# Reading the interface of a minibinder against a zinc peptidase

The starting design is a 72-residue minibinder that lays its first and third helices against strands and loops of the target, a predicted Zn peptidase from Eubacteriales. All structures and outcomes here are computed, so experiments might show something different.

Target sequence: MDPSTVYRQVQALIRHWGTSDPVRLAADMGIRVYDCPDFRDLLGMYTYRWKHRIVLMNPNVSEDLYRMVLAHELGHDQLHRQLAGGEGLQEFQLFRMAGRTEYEANAFAAHLLIDDGELAELVREGYDAEAAASMLCVDVNLLLIKVQQMQKLGVPLKLPYAPDGAFFRNVRE

Starting binder: SKDDRKKAMIVSVLKNFLDTAKAESSDKAKVGEAERLYNDVKAAAGTEKNFQKFTRSFVDVLIFIIDIIENN

Folding the sequences together gives this model.
């Protein structure tokens, strides 16, 4: 699926439901979300079977990670529903770039959780990737996916990489 | 093994859904069927070597139990 298609689907979803909050979106769309405290290293699981749209979530993670995992599972619901039949989709490690389906779900999550205008302002103000990710309450890898996606859409965002460590490293070597 | 640990987690998750159905549903026939299906999955966790086949049986029973909970 090309980058513009994923982006437009996210924007249409936000416009239709009036929110980018993945918890509200799941409820509004009739996706059943269940917290499973017995999950260990499994972060989330999406399944679609007999028209049931079900997400199982690991609640033993930070609020920020929970939101990112749920947004990722909504990506599977919107983009990959036919792949989830039978076994479900299991997320043991968020942001692994294993196959196109996982990358697309991460791109979906990035577009959902990271507002274009807010990102553009942080870039203009000169924040590096780690600082911007902290201010946006997302993992830095999700932010980097958002930047890559926006560049593929023709939006010239340049996010400074964390330069402080590089400066002292170069002086000492 | 890594699959054995995942199977044990899956059985525990399914038990929690079954317990919710028992607590919330008045449909004792469906709850009894759900408990029988759960016991089949629990037994399969010790004997079924094909993890994909085991996971499929888990999803089927999970959806059956969720229907009980949601339609109470």
């Amino acid at each position: 699926m090309d980058p513009s298609t994923v982006y437009r689907q996210v924007q249409a979803l936000i416009r239709h439901w009036g929110t980018s909050d993945p918890v509200r979106l799941a409820a509004d769309m009739g996706i059943r979300v269940y917290d499973c405290p017995d999950f260990r290293d499994l972060l989330g699981m999406y399944t679609y079977r007999w028209k049931h749209r079900i997400v199982l979530m690991n609640p033993n993670v930070s609020e920020d990670l929970y939101r990112m995992v749920l947004a990722h599972e909504l990506g599977h619901d919107q983009l990959h529903r036919q792949l989830a039949g039978g076994e479900g989709l299991q997320e043991f490690q968020l942001f692994r770039m294993a196959g196109r389906t996982e990358y697309e779900a991460n791109a979906f999550a990035a577009h959902l959780l990271i507002d274009d205008g807010e990102l553009a302002e942080l870039v203009r103000e000169g924040y590096d990737a780690e600082a911007a990710a902290s201010m946006l309450c997302v993992d830095v890898n999700l932010l980097l996916i958002k930047v890559q996606q926006m560049q593929k859409l023709g939006v010239p965002l340049k996010l400074p990489y964390a330069p402080d460590g590089a400066f002292f490293r170069n002086v000492r070597e | 093994s890594k699959d054995d640990r995942k199977k044990a987690m899956i059985v525990s998750v399914l038990k929690n859904f079954l317990d919710t159905a028992k607590a919330e549903s008045s449909d004792k026939a469906k709850v009894g069927e759900a408990e029988r299906l759960y016991n089949d999955v629990k037994a399969a966790a010790g004997t079924e070597k094909n993890f994909q086949k085991f996971t499929r049986s888990f999803v089927d029973v999970l959806i059956f139990i969720i229907d009980i909970i949601e339609n109470n």

On binder helix 1, M9, V13 and F17 meet hydrophobic target residues, while S12 and N16 hydrogen-bond to target D38. Helix 3 runs across the strands, where binder D60 forms a salt bridge with target R49 and binder E70 hydrogen-bonds to target Y34. Each candidate is built from, and compared with, the best design so far, called the template.

## 1. T55L

Problem: Binder T55, on helix 3, has no lasting contact with the target. After T55L, how well is the binder predicted to bind?

Solution: Probably better than before. L55 rests against target E87, perhaps because the longer, nonpolar side chain reaches the glutamate's carbon stem more readily. T55L enters the template.

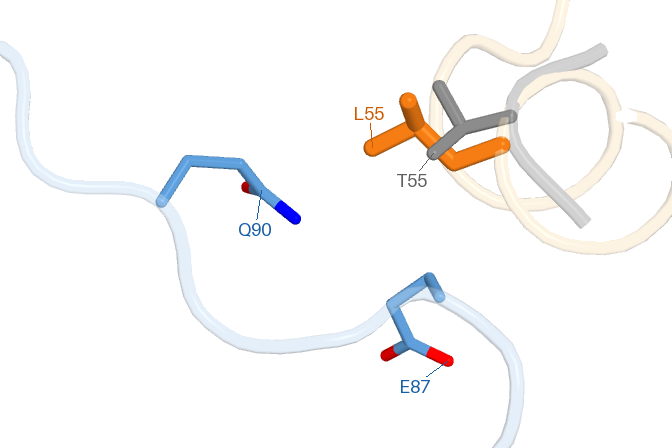
T55L beside target E87 and Q90, with the old side chain gray, the new one orange and target residues blue. In every panel, a dashed line is a polar contact in that particular model; the text counts only contacts that most of the models share.

## 2. S12Q/L55K/I63A

Problem: Binder S12 hydrogen-bonds to target D38, L55 touches target E87, and I63, on helix 3, lies against target R49, W50 and H52. Would you regret ordering S12Q/L55K/I63A?

Solution: Probably, since predicted binding gets far worse. Q12 touches target D38 without the hydrogen bond, K55 shifts to target Q90, and A63 keeps only target R49. Lost hydrogen bonding and nonpolar contact may both contribute, but their effects cannot be separated. The template stays.

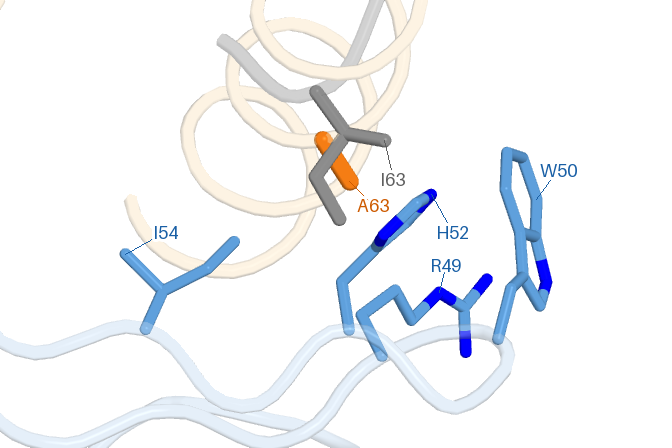
I63A beside target R49, W50, H52 and I54.

## 3. K6L

Problem: Binder K6, on helix 1, leans on target F92. Imagine the template with only K6L added. How would its affinity compare?

Solution: Predicted affinity is roughly unchanged. L6 also meets target F92, suggesting that lysine's carbon chain already supplies what the ring needs. The template keeps K6.

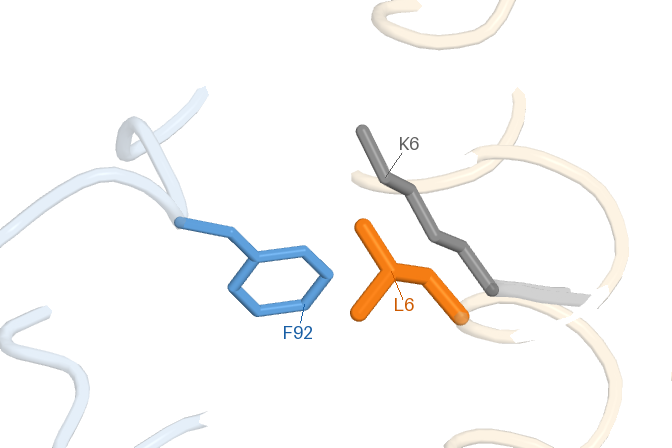
K6L beside target F92.

## 4. I63V

Problem: Binder I63 contacts target R49, W50 and H52. After I63V, how well should the candidate bind?

Solution: About as well as before, by prediction. Valine is one carbon smaller but similarly branched, and it reaches the same residues, which likely explains the tolerance. I63 stays.

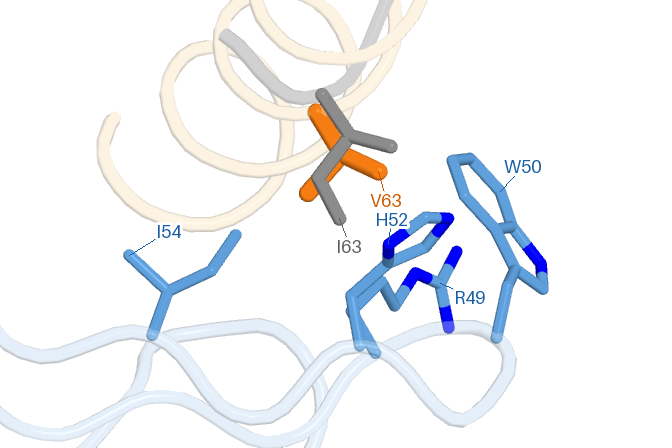
I63V beside target R49, W50, H52 and I54.

## 5. D67M

Problem: Binder D67, late in helix 3, only grazes target R32 and H52. Is D67M a substitution you would regret?

Solution: No, it improves predicted binding. M67 settles against target H52, and binder M9 gains contact with target R40. A flexible, uncharged side chain probably covers the histidine ring better than a short carboxylate does. D67M is carried forward.

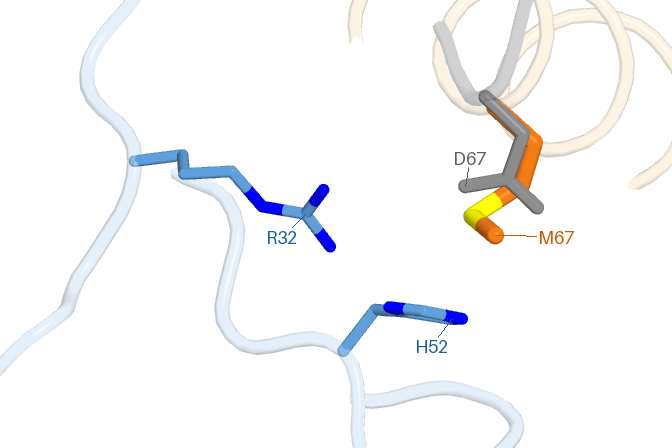
D67M beside target R32 and H52.

## 6. N16H/Q52M/I63F

Problem: Binder N16 hydrogen-bonds to target D38, Q52 on helix 3 touches target E87, and I63 now meets target R49, W50, H52 and I54. How would affinity compare with N16H/Q52M/I63F?

Solution: Predicted affinity is lower. H16 has no stable partner, M52 stays on target E87, and F63 spreads to target T47 and Y48 while leaving H52. Binder L55 and R56 lose target E87. The missing hydrogen bond or displacement by the bulky ring could be responsible. The template is unchanged.

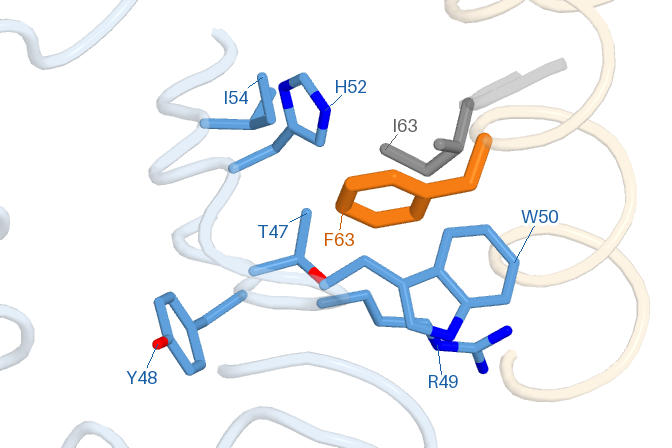
I63F among target T47, Y48, R49, W50, H52 and I54.

## 7. I63V

Problem: With M67 in the template, binder I63 touches target I54 as well as R49, W50 and H52. How well does the binder fare after I63V?

Solution: It is predicted to bind about as well. V63 loses target I54 but holds the others, so that extra contact seems dispensable. The template retains I63.

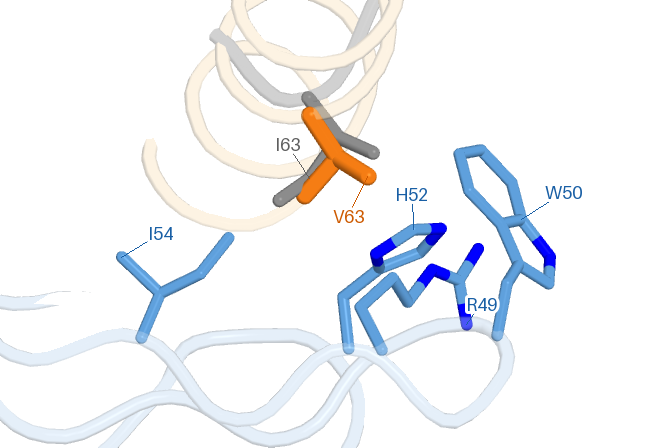
I63V with target R49, W50, H52 and I54.

## 8. L37K/Q52K/I66V

Problem: Binder L37, on helix 2, makes no persistent target contact. On helix 3, Q52 touches target E87, and I66 meets target Y34 and I54. Would ordering L37K/Q52K/I66V bring regret?

Solution: No, computed binding improves. K37 remains off the interface, K52 only brushes target E87, and V66 keeps target Y34 but loses I54. These contacts do not explain the gain. Positive charge near the glutamate might help, but no substitution is tested alone. All three join the template.

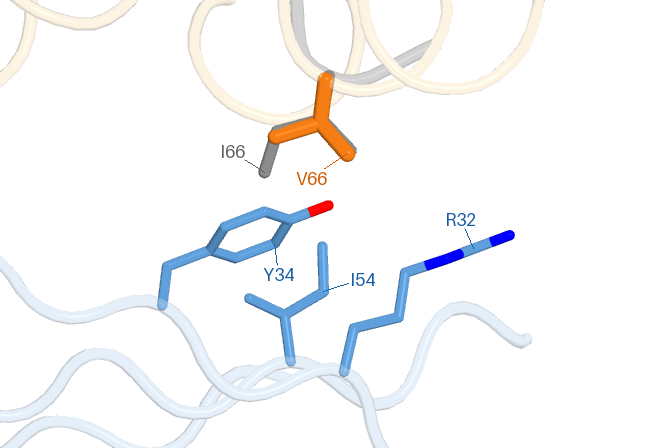
I66V beside target R32, Y34 and I54.

## 9. I10F

Problem: Binder I10, on helix 1, has no regular partner on the target. Picture a candidate differing only by I10F. How does its affinity compare?

Solution: Modelled affinity is higher. F10 reaches target L42 and M45, so the larger ring probably covers a hydrophobic patch that isoleucine falls short of. Binder V66 also picks up target I54, while M9 loses target R40. I10F is kept.

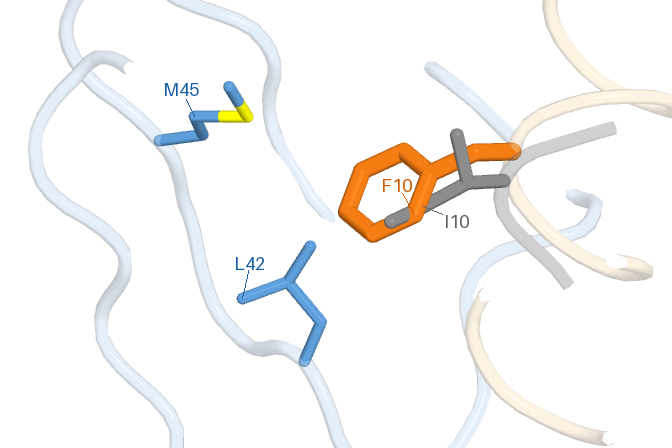
I10F beside target L42 and M45.

## 10. I63V

Problem: In the template carrying F10, binder I63 rests on target R49, W50 and H52. After I63V, how well does this version bind?

Solution: Predicted binding is about the same. V63 preserves those contacts, so isoleucine's extra carbon appears to add little. The template stands.

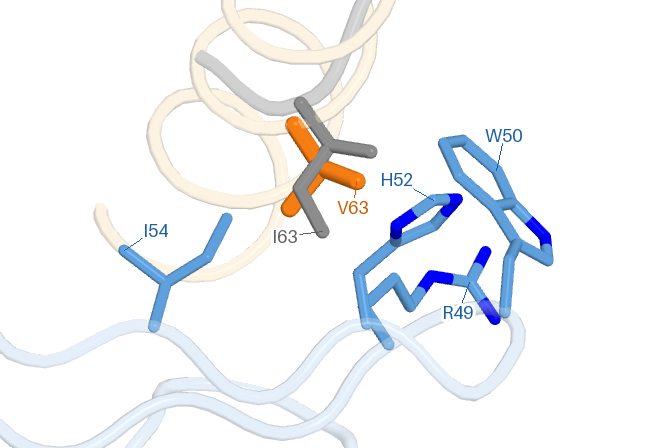
I63V against target R49, W50, H52 and I54.

## 11. F17W

Problem: Binder F17, on helix 1, now sits against target Y34 and C36. Would you regret ordering F17W?

Solution: Probably, as predicted binding falls sharply. W17 keeps target Y34 but loses C36, and binder V66 loses target I54. The site seems to fit a phenyl ring closely, leaving the larger indole poorly seated. F17 stays.

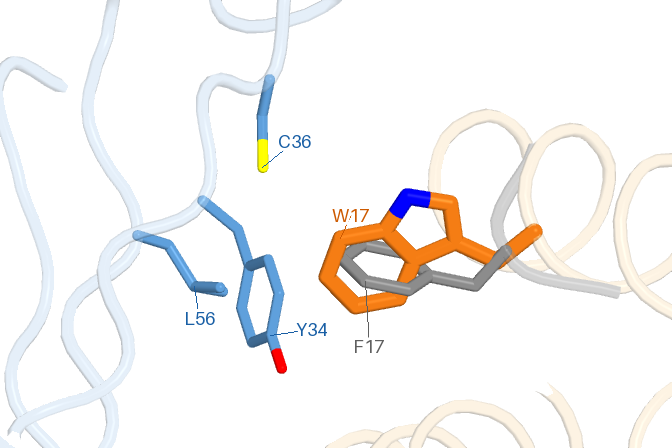
F17W beside target Y34, C36 and L56.

## 12. K6Q/L55T/I63V

Problem: Binder K6 touches target F92, L55 touches target E87, and I63 meets target R49, W50 and H52. Suppose only K6Q/L55T/I63V is applied. What happens to affinity?

Solution: Computed affinity is comparable, and each new residue keeps its predecessor's partners. Even T55 now contacts target E87, so leucine's earlier advantage may depend on its surroundings, or be offset here by the other substitutions. None is adopted.

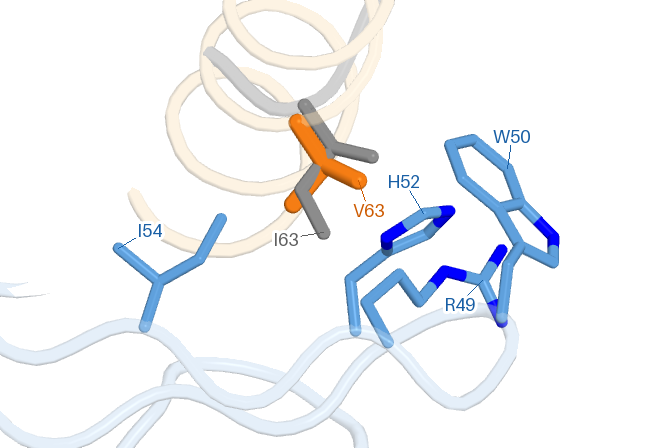
I63V near target R49, W50, H52 and I54.

## 13. S12D/F17K/F58Q

Problem: Binder S12 hydrogen-bonds to target D38, F17 meets target Y34 and C36, and F58 on helix 3 covers target M45 and L56. After S12D/F17K/F58Q, how well does the candidate bind?

Solution: Far less well, by prediction. The binder cannot be placed reliably, so its new contacts are unknown. Plausibly D12 repels target D38 while polar replacements for both phenylalanines strip away hydrophobic contact, though the blame cannot be divided. The template holds.

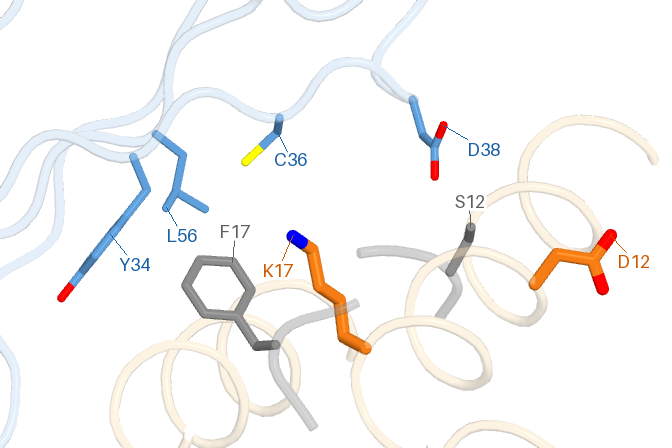
F17K and S12D with target Y34, C36, D38 and L56.

## 14. K6V

Problem: Binder K6 still lies against target F92. Is K6V an order you would regret?

Solution: Not really, since expected binding is essentially unchanged. V6 touches target F92 too, suggesting that this contact accepts quite different side chains. K6 remains.

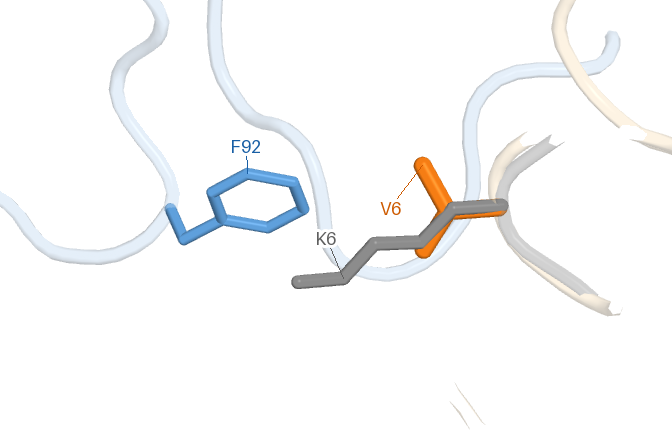
K6V beside target F92.

## 15. N16F

Problem: Binder N16 hydrogen-bonds to target D38. Imagine N16F as the sole change. How would affinity compare with the template's?

Solution: Predicted affinity is much lower. F16 loses the bond and merely skims target D35. A nonpolar ring cannot replace the amide as a hydrogen-bond donor, which likely makes it a poor match for this acidic spot. N16 stays.

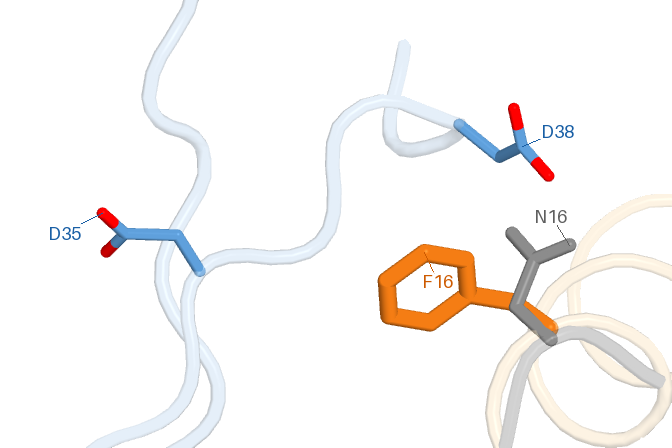
N16F beside target D35 and D38.

## 16. F17I

Problem: Binder F17 contacts target Y34 and C36. After F17I, how well should the binder hold on?

Solution: It is predicted to bind far less well. I17 makes no sustained target contact. Hydrophobicity alone seems insufficient here, and together with F17W this points to a need for phenylalanine's size and flat shape. The template keeps F17.

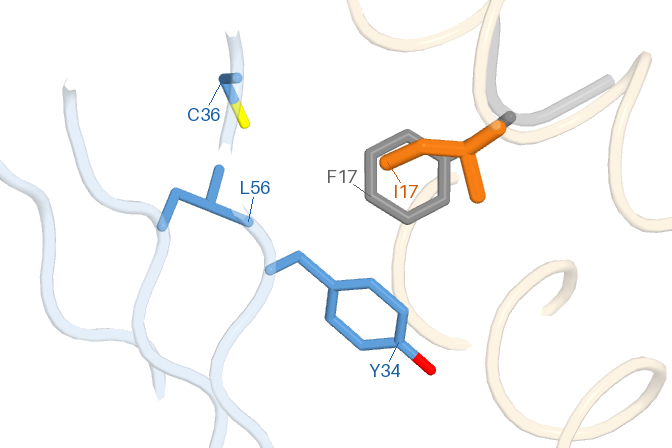
F17I beside target Y34, C36 and L56.

## 17. R56K

Problem: Binder R56, on helix 3, lies along target G86 and E87 and forms a salt bridge with the latter. Would you regret R56K?

Solution: Not really, as modelled binding is about the same. K56 touches both loop residues without the salt bridge, so a long, positive side chain may be enough. R56 is retained.

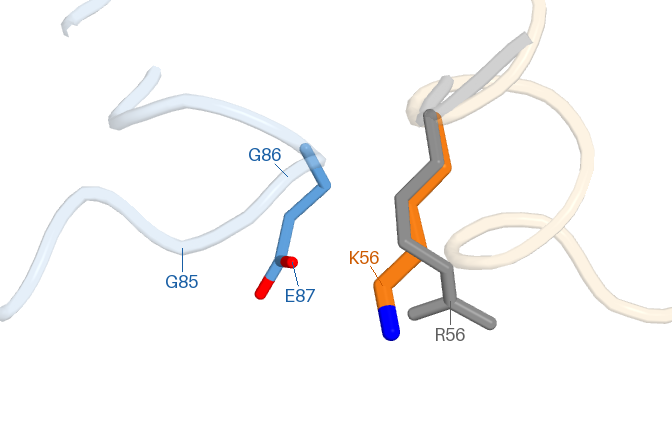
R56K beside target G85, G86 and E87.

## What the target wants

The best-ranked design is candidate 9, which carries I10F/L37K/Q52K/T55L/I66V/D67M. It is predicted to bind far better than the start, and its interface is modelled with confidence.

Final binder: SKDDRKKAMFVSVLKNFLDTAKAESSDKAKVGEAERKYNDVKAAAGTEKNFKKFLRSFVDVLIFIVMIIENN

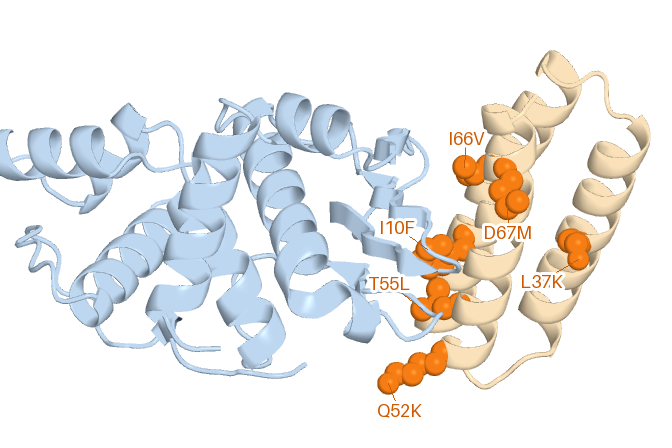
The whole final complex, with the target pale blue, the binder pale orange and side chains that differ from the start as orange spheres.

On binder helix 1, the predictions favor phenylalanine at 10, over target L42 and M45, and at 17, against target Y34 and C36. They also favor asparagine at 16 to bond with target D38. Binder S12 shares that partner, though it is changed only in combinations. Position 6 is permissive.

On helix 3, they favor methionine at 67 against target H52, and isoleucine or valine at 63 against target R49, W50 and H52. Near target E87, leucine at binder position 55 helps in at least one setting, and either arginine or lysine serves at 56. The best design also keeps F58 on target M45 and L56, D60 paired with target R49, and E70 bonded to target Y34, although none is tested alone.

The predictions argue most clearly against tryptophan or isoleucine at binder position 17 and phenylalanine at 16. They also disfavor the combinations that give up a hydrogen bond to target D38 while greatly resizing binder residue 63, or that put an acid at 12 while making 17 and 58 polar.